The target is a TIR domain-containing protein from Corynebacterium sp.

Target sequence: MTTTAYYSFHHKNDDHRVRLVHEIDTVTGQPLLEKQEWDRVKAGGNRAVKEWVDEKMSASDVVIVLVGGESAGRHWVGHEIEQAWEDGIPLLGVRIHGLAGAEGEVGEEGEDPFGRVDGVHGVPLFDPTQRDEHGEIDSAATLATLRERLPEWAGQGVIGA

Starting binder: MRIRYTEEELRIILNALDELVEENPEAKKDKRVFRLALAVLRQTKDADLFDAAGAFFDKYYPQ

Co-folded model of the target and the binder:
Amino acid sequence: MTTTAYYSFHHKNDDHRVRLVHEIDTVTGQPLLEKQEWDRVKAGGNRAVKEWVDEKMSASDVVIVLVGGESAGRHWVGHEIEQAWEDGIPLLGVRIHGLAGAEGEVGEEGEDPFGRVDGVHGVPLFDPTQRDEHGEIDSAATLATLRERLPEWAGQGVIGA
Amino acid sequence: MRIRYTEEELRIILNALDELVEENPEAKKDKRVFRLALAVLRQTKDADLFDAAGAFFDKYYPQ
């Protein structure tokens, strides 16, 4: 039986990296919307976005925040963190800045998003980032590490008190 | 437990935050600004205030 995860992420900044994570078949993520479908949800306003998010999170075994360079500044990520904490859904983070973006680029590490939400503490933030002998991020090795470790990490989420 | 605010308090908070960041753009770097705005978004049951909180984030935390 495969763990079902809700992936919390920054749509604009990280969408390609998140697709790479979603292809990891040892954890089942929520359906990823195509750009046109996501634009329709957004056209319904912030309330429609919230309803979609809440529905998908309620169906999941764990919430995994996929942390890129801009994740901590995104209020939908903050909403998702607080909602998981309140609802007692296991919660953890995984850094994804080392994965290749749409043009092959690596991202910035980014701030820990859990510090932006009041009362949330002790949430693990795992980092699959691998570096080559010159200290540069190796995106292929990073993805390989993430693929290997994600099912293990998905079982280590913390539940809100 | 998180502090729960009344609807009246949530309106005051969002208005104060909007004025603060408008006049002092550096204030958005303070995590307490983000946390209070998020509290408005999450706690309000008023549709107009909910949309106003979303607009606050779009204005000062665009991405």
């Amino acid at each position: 039986m495969t763990t079902t995860a809700y992936y919390s992420f920054h749509h604009k900044n990280d969408d390609h990296r998140v697709r790479l994570v979603h292809e990891i078949d040892t954890v089942t993520g929520q359906p990823l919307l195509e750009k046109q479908e996501w634009d329709r949800v957004k056209a319904g306003g912030n309330r429609a976005v919230k309803e979609w998010v809440d529905e998908k999170m309620s169906a999941s075994d764990v919430v995994i925040v996929l942390v890129g360079g801009e994740s901590a500044g995104r209020h939908w990520v903050g909403h998702e963190i607080e909602q998981a904490w309140e609802d007692g859904i296991p919660l953890l983070g995984v850094r994804i800045h080392g994965l290749a973006g749409a043009e092959g680029e690596v991202g910035e590490e980014g701030e820990d998003p859990f510090g932006r939400v009041d009362g949330v503490h002790g949430v693990p933030l795992f980092d699959p980032t691998q570096r080559d002998e010159h200290g540069e991020i190796d995106s292929a090795a990073t993805l390989a590490t993430l693929r290997e470790r994600l099912p293990e990490w998905a079982g280590q989420g913390v539940i809100g008190a | 437990m998180r502090i729960r605010y009344t609807e009246e308090e949530l309106r005051i908070i969002l208005n104060a935050l909007d004025e603060l960041v408008e006049e002092n753009p550096e204030a958005k770097k303070d995590k307490r600004v983000f946390r209070l705005a998020l509290a408005v978004l999450r706690q309000t049951k008023d549709a107009d205030l909910f949309d106003a909180a979303g607009a606050f984030f779009d204005k000062y935390y665009p991405q």

All structures and outcomes here are computed predictions, and none has been tested experimentally.

The first trial makes the replacement Leu38→Tyr in the binder's third helix, where leucine rests against the target's Gly78. This is expected to weaken binding. The variant has no reliable placement on the target, so its contacts offer no explanation. The starting binder remains the parent sequence, the best design so far and the basis for the next trial.

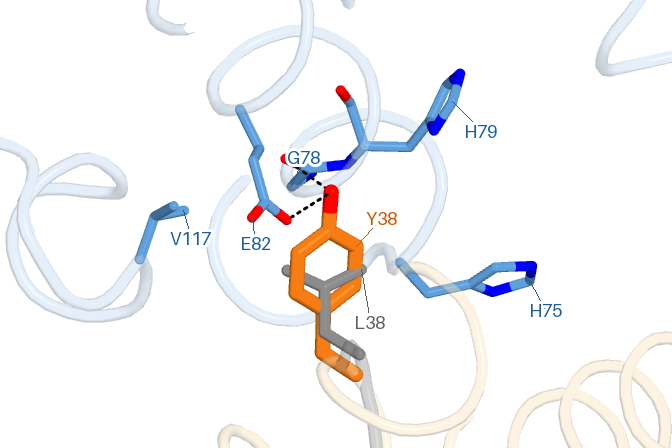
Leu38→Tyr near the target's His75, Gly78, His79 and Glu82, with the old side chain in gray, the new one in orange and target residues in blue. Here and below, any dashes link polar atoms that lie close in one sampled model; only those that persist from model to model count as bonds in the text.

Next come Arg2→Glu, Ala55→Ser and Gln63→Asn together. Arg2 forms salt bridges with the target's Glu82 and Glu86, while Ala55 grazes its Asn46 and Gln63 brushes the area around its His10 and Lys12. The variant is predicted to bind less strongly, and is dropped. Its position is uncertain. Putting a negative charge beside two glutamates could be the cause, though the replacements cannot be judged separately.

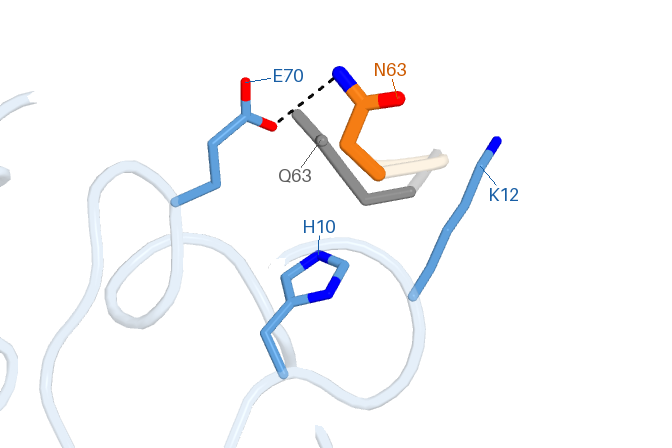
Gln63→Asn with the target's His10, Lys12 and Glu70.

The third trial combines Arg35→Asn, Phe50→Leu and Asp51→Pro. On the target, Arg35 hydrogen-bonds to the Gly115 backbone and leans on Arg116, Phe50 lies against Asn46, Arg47 and Lys50, and Asp51 just reaches Asn46. Under these replacements, predicted binding is worse, and the parent sequence stays. No dependable arrangement emerges. Proline may disturb the binder's fourth helix, but any of the three could be responsible.

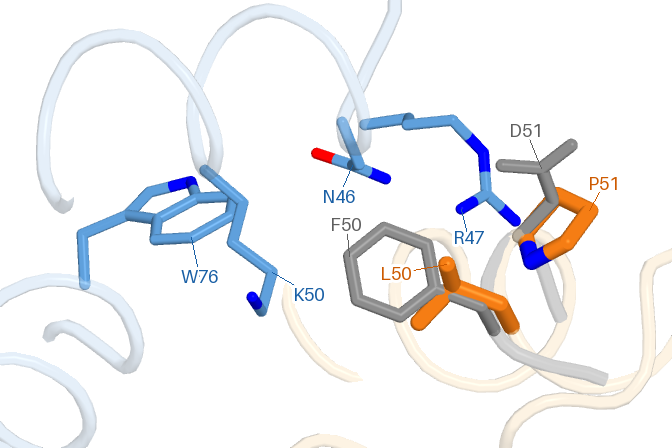
Phe50→Leu and Asp51→Pro, laid onto the earlier design's pose, with the target's Asn46, Arg47, Lys50 and Trp76.

Another trial brings Arg42→Leu, Ala47→Tyr and Ala55→Leu. Arg42 hydrogen-bonds to the target's His79 and Gln83 and pairs with its Glu82 and Glu86; the alanines only skim its Arg47 and Asn46. This binder underperforms the parent sequence in modelled binding and is set aside. The model cannot place it with confidence. Leucine can make none of arginine's polar bonds, a plausible cost, although the two enlarged side chains may also matter.

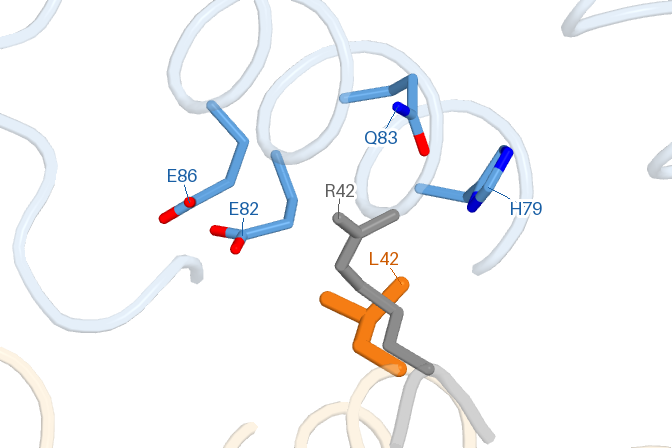
Arg42→Leu with the target's His79, Glu82, Gln83 and Glu86.

Glu22→Asp shortens a side chain in the binder's first helix that has no lasting contact with the target. With this replacement, the complex is predicted to form about as readily. The variant's placement is unresolved, but a neutral result seems reasonable for a change that preserves charge away from the interface. Glu22 stays.

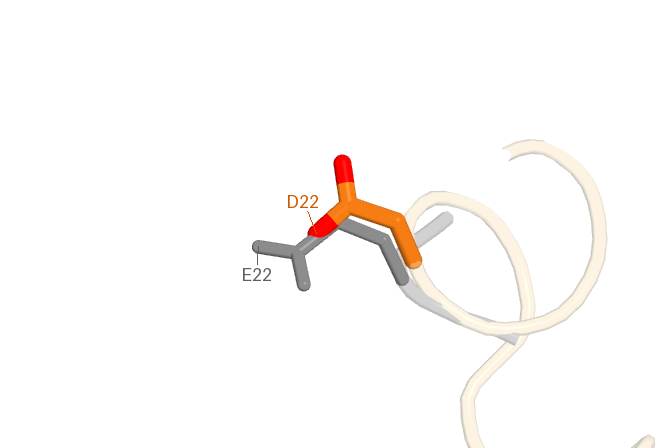
Glu22→Asp, with no target residue close enough to be drawn.

Phe50→Lys exchanges the binder's ring beside the target's Asn46, Arg47 and Lys50 for a long, positive side chain. It is expected to weaken binding, and is not kept. There is no trustworthy model of the new contacts, though repulsion from the target's arginine and lysine is a reasonable guess.

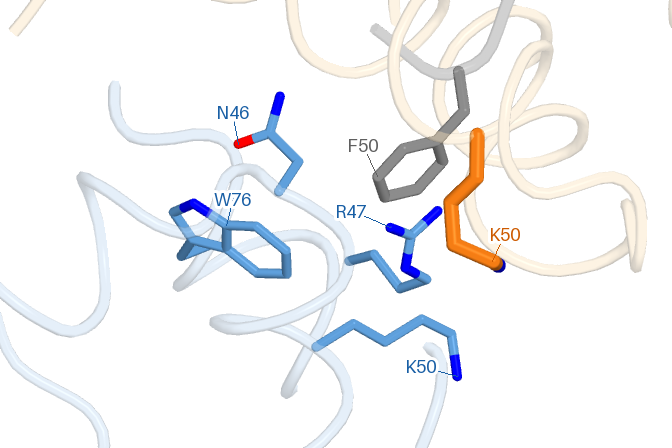
Phe50→Lys with the target's Asn46, Arg47, Lys50 and Trp76.

Leu41→Phe alters a residue in the binder's third helix that only brushes the target's His75. The variant is predicted to bind more strongly, and it becomes the parent sequence. Phe41 nestles against the target's His75, Trp76 and His79. A broad, flat ring seems to fill space among these aromatic side chains that leucine leaves empty.

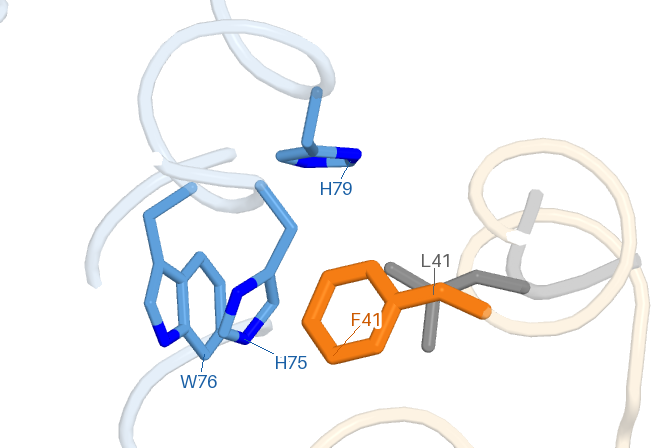
Leu41→Phe with the target's His75, Trp76 and His79.

Two turns earlier on that helix, Phe34→Trp enlarges a ring that touches the target's Gly73, Arg74, His75 and Arg116. Under this replacement, predicted binding is better, and Trp34 is carried forward. It still rests on Gly73 and Arg116 and adds a hydrogen bond to the Gly73 backbone, while the binder's Arg35 gains one to the Arg116 backbone. Tryptophan's ring NH, which phenylalanine lacks, likely helps fix the ring in place.

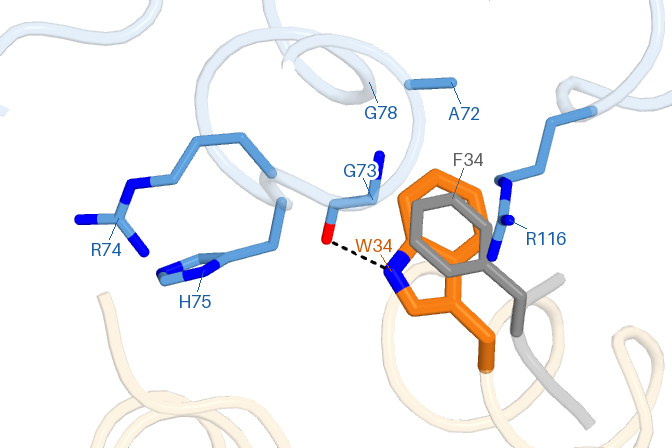
Phe34→Trp with the target's Ala72, Gly73, Arg74, His75, Gly78 and Arg116.

Phe50→Ala removes the binder's ring that lies against the target's Asn46, Arg47 and Lys50. The resulting binder outperforms the parent sequence in modelled binding and takes its place. Alanine itself hardly reaches Asn46, but the binder's Phe41 now touches that residue, giving up His79, and its Asp51 hydrogen-bonds to the Asn46 backbone. A small side chain may let these neighbors settle closer, so a residue with many contacts can still be in the way.

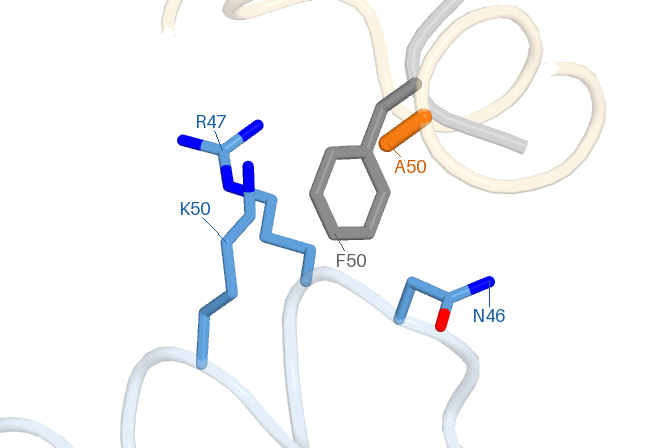
Phe50→Ala with the target's Asn46, Arg47 and Lys50.

The tenth trial combines Arg2→Lys, Leu38→Tyr and Ala47→Asp. At this stage Arg2 pairs with the target's Glu86, Leu38 lies against its His75 and Gly78, and Ala47 has no steady partner. With these replacements, the complex is predicted to form more readily, and all three enter the parent sequence.

Lys2 pairs with the target's Glu82, and Asp47 with its Arg47. Tyr38 covers the target's Gly78 and His79, hydrogen-bonding to their backbone and to Glu82. The binder's Phe41 regains His79 and its Pro62 backbone bonds to His10, though some contacts of the binder's Arg42, Asp51 and Gln63 disappear. This trial cannot divide the credit. Since tyrosine alone fared worse in the starting binder, its value apparently depends on the surrounding residues.

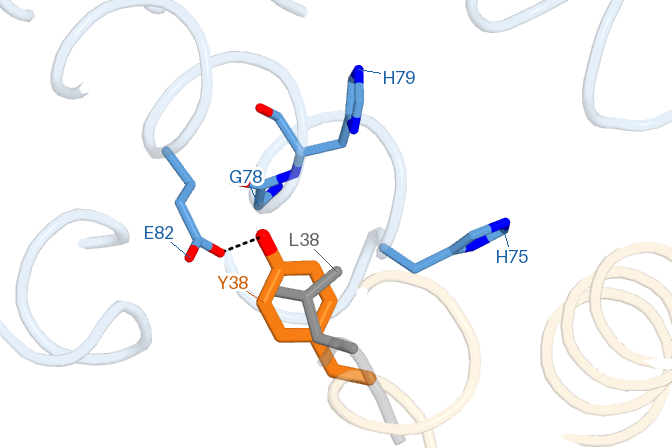
Leu38→Tyr with the target's His75, Gly78, His79 and Glu82.

Asp47→Gln removes the charge from the binder's side of the salt bridge with the target's Arg47. This is expected to weaken binding, so Asp47 stays. Glutamine still touches the arginine but cannot form an ion pair, which suggests that the negative charge matters more than simple contact.

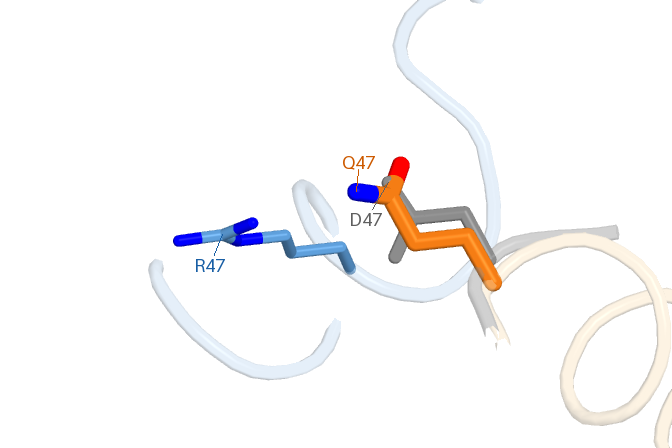
Asp47→Gln with the target's Arg47.

Phe41→Arg changes the binder's ring that now sits among the target's Asn46, Lys50, His75, Trp76 and His79. The variant is predicted to bind less strongly and is discarded. Arginine keeps most of that packing and hydrogen-bonds to Asn46, His75 and His79, but the Lys50 contacts vanish and the binder's Arg42 no longer lies against His79. The new bonds may not repay the cost of pulling a charge out of water into an aromatic pocket.

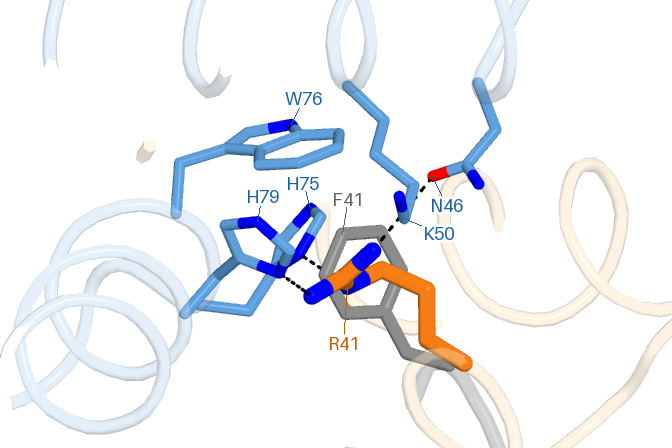
Phe41→Arg with the target's Asn46, Lys50, His75, Trp76 and His79.

Asp51→Asn neutralizes the binder side chain that hydrogen-bonds to the backbone of the target's Asn46. Under this replacement, predicted binding is essentially unaffected, and the parent sequence keeps Asp51. Asparagine makes the same bond, so shape and hydrogen bonding seem to count for more than charge here.

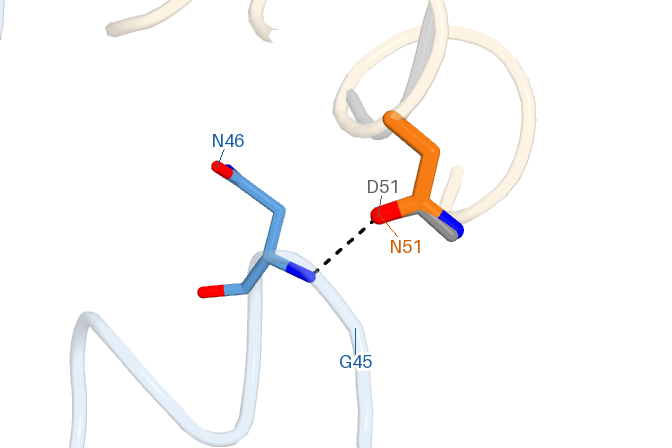
Asp51→Asn with the target's Gly45 and Asn46.

Asp51→Thr puts a branched side chain at the same point of contact with the target's Asn46 backbone. This binder falls far below the parent sequence in modelled binding and is dropped. Threonine finds no steady partner. The binder's Phe41 also loses His79 and its Pro62 loses His10, despite a new salt bridge from its Asp58 to the target's Arg74. Threonine probably lacks the reach and geometry that aspartate and asparagine share, and the loss appears to spread across the interface.

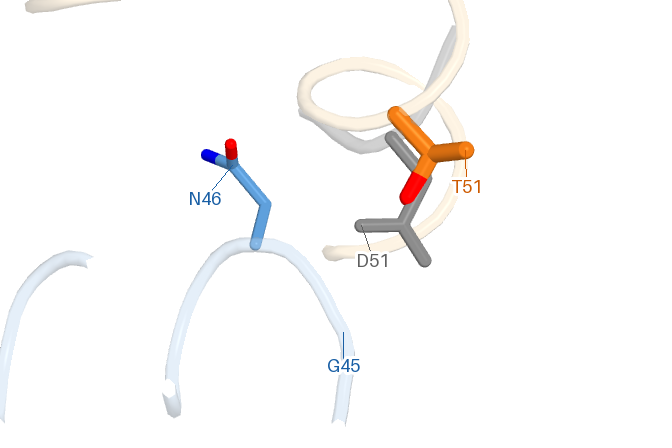
Asp51→Thr with the target's Gly45 and Asn46.

Tyr38→Leu restores the binder's original residue where tyrosine bonds to the target's Gly78, His79 and Glu82. With this replacement, the complex is predicted to form less readily, so Tyr38 stays. Leucine touches His75, Gly78 and His79 but makes no hydrogen bonds, and the binder's Phe41 and Pro62 again lose their links to His79 and His10. This isolates a contribution from tyrosine in the present sequence, probably through its combination of ring and hydroxyl.

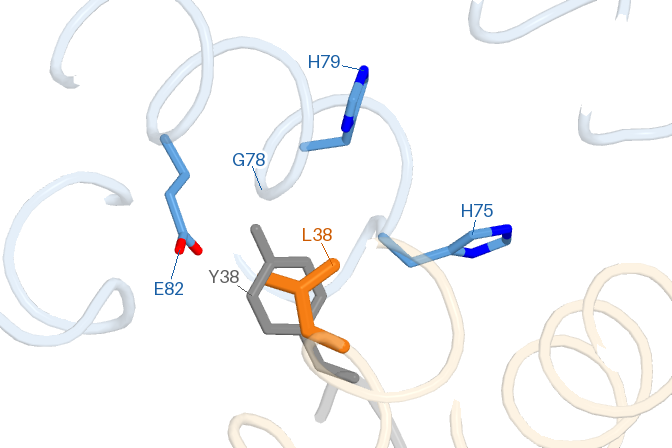
Tyr38→Leu with the target's His75, Gly78, His79 and Glu82.

Tyr38→Glu swaps that same binder ring, lying over the target's Gly78 and His79, for an acidic side chain. It is expected to weaken binding greatly and is not kept. The variant has no convincing position on the target. Glutamate presumably gives up the ring's packing while bringing a like charge toward the target's Glu82.

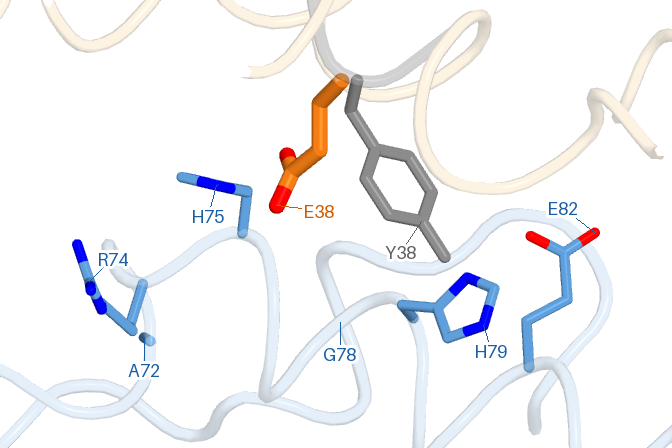
Tyr38→Glu with the target's Ala72, Arg74, His75, Gly78, His79 and Glu82.

Trp34→Tyr, Arg35→Ser and Asp47→Phe arrive together. On the target, Trp34 engages Gly73 and Arg116, Arg35 now only grazes Gly115, Arg116 and Asp118, and Asp47 pairs with Arg47. The variant is predicted to bind far less strongly, leaving the parent sequence unchanged. Tyr34 bonds to the Gly73 and His75 backbone but loses Arg116, Ser35 has no lasting contact, and Phe47 merely touches Arg47. The binder's Lys31 also loses its salt bridge to the target's Glu111, and its Pro62 lets go of His10. These losses may add up, with no single replacement clearly to blame.

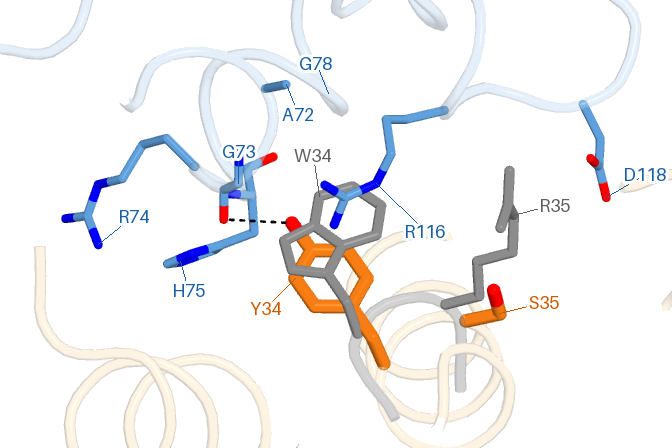
Trp34→Tyr and Arg35→Ser with the target's Ala72, Gly73, Arg74, His75, Gly78, Arg116 and Asp118.

Trp34→Phe, Arg35→Leu and Ala50→Pro change the binder's contact with the target's Gly73 and Arg116, its light touch near Gly115, and the alanine now resting on Asn46. Under these replacements, predicted binding is far worse, and none is kept. The model finds no settled arrangement. Phenylalanine cannot make tryptophan's hydrogen bond and proline may distort the fourth helix, but their effects cannot be separated from that of Leu35.

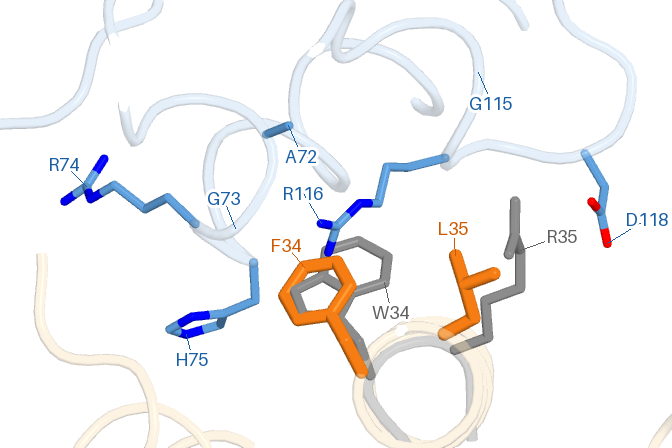
Trp34→Phe and Arg35→Leu, laid onto the earlier design's pose, with the target's Ala72, Gly73, Arg74, His75, Gly115, Arg116 and Asp118.

The best design overall comes from the tenth trial and carries Arg2→Lys, Phe34→Trp, Leu38→Tyr, Leu41→Phe, Ala47→Asp and Phe50→Ala. It is predicted to bind far better than the starting binder, with a confidently modelled interface.

Final binder: MKIRYTEEELRIILNALDELVEENPEAKKDKRVWRLAYAVFRQTKDDDLADAAGAFFDKYYPQ

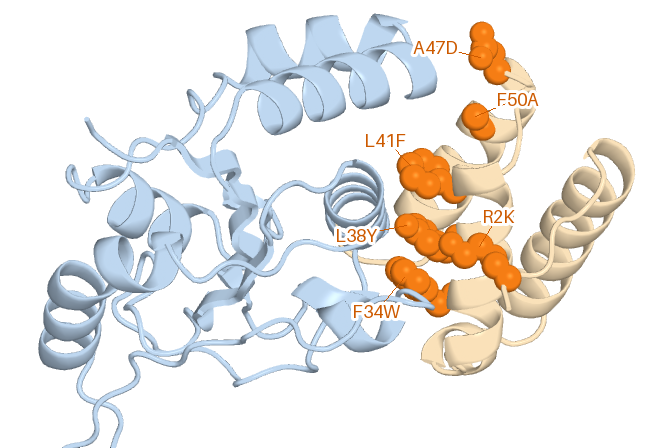
The whole final complex, with the target in pale blue, the binder in pale orange and side chains that differ from the start as orange spheres.

The predictions favor a row of aromatic side chains on the binder's third helix. Trp34 bonds to the target's Gly73 backbone and rests on Arg116, Phe41 fills the space by His75, Trp76 and His79, and Tyr38, once the other replacements are present, covers Gly78 and bonds to Glu82. On the fourth helix, they favor a small residue at 50 and aspartate or asparagine at 51 to reach the target's Asn46 backbone.

Around this core, the preferred design matches the target's charges. The binder's Asp47 faces Arg47, its Lys2 and Arg42 meet the acidic Glu82 and Glu86 patch, and its Lys31 pairs with Glu111, though only the first of these is tested alone. The binder's Phe57 adds packing against His75, and its tail bonds to the target's His10 to Lys12 loop.

The predictions argue against glutamate at binder position 38, arginine at 41, a neutral residue at 47, phenylalanine or lysine at 50, and threonine at 51. Proline in the fourth helix and the loss of positive charge at 2 or 42 also look risky, although that evidence comes only from combined replacements.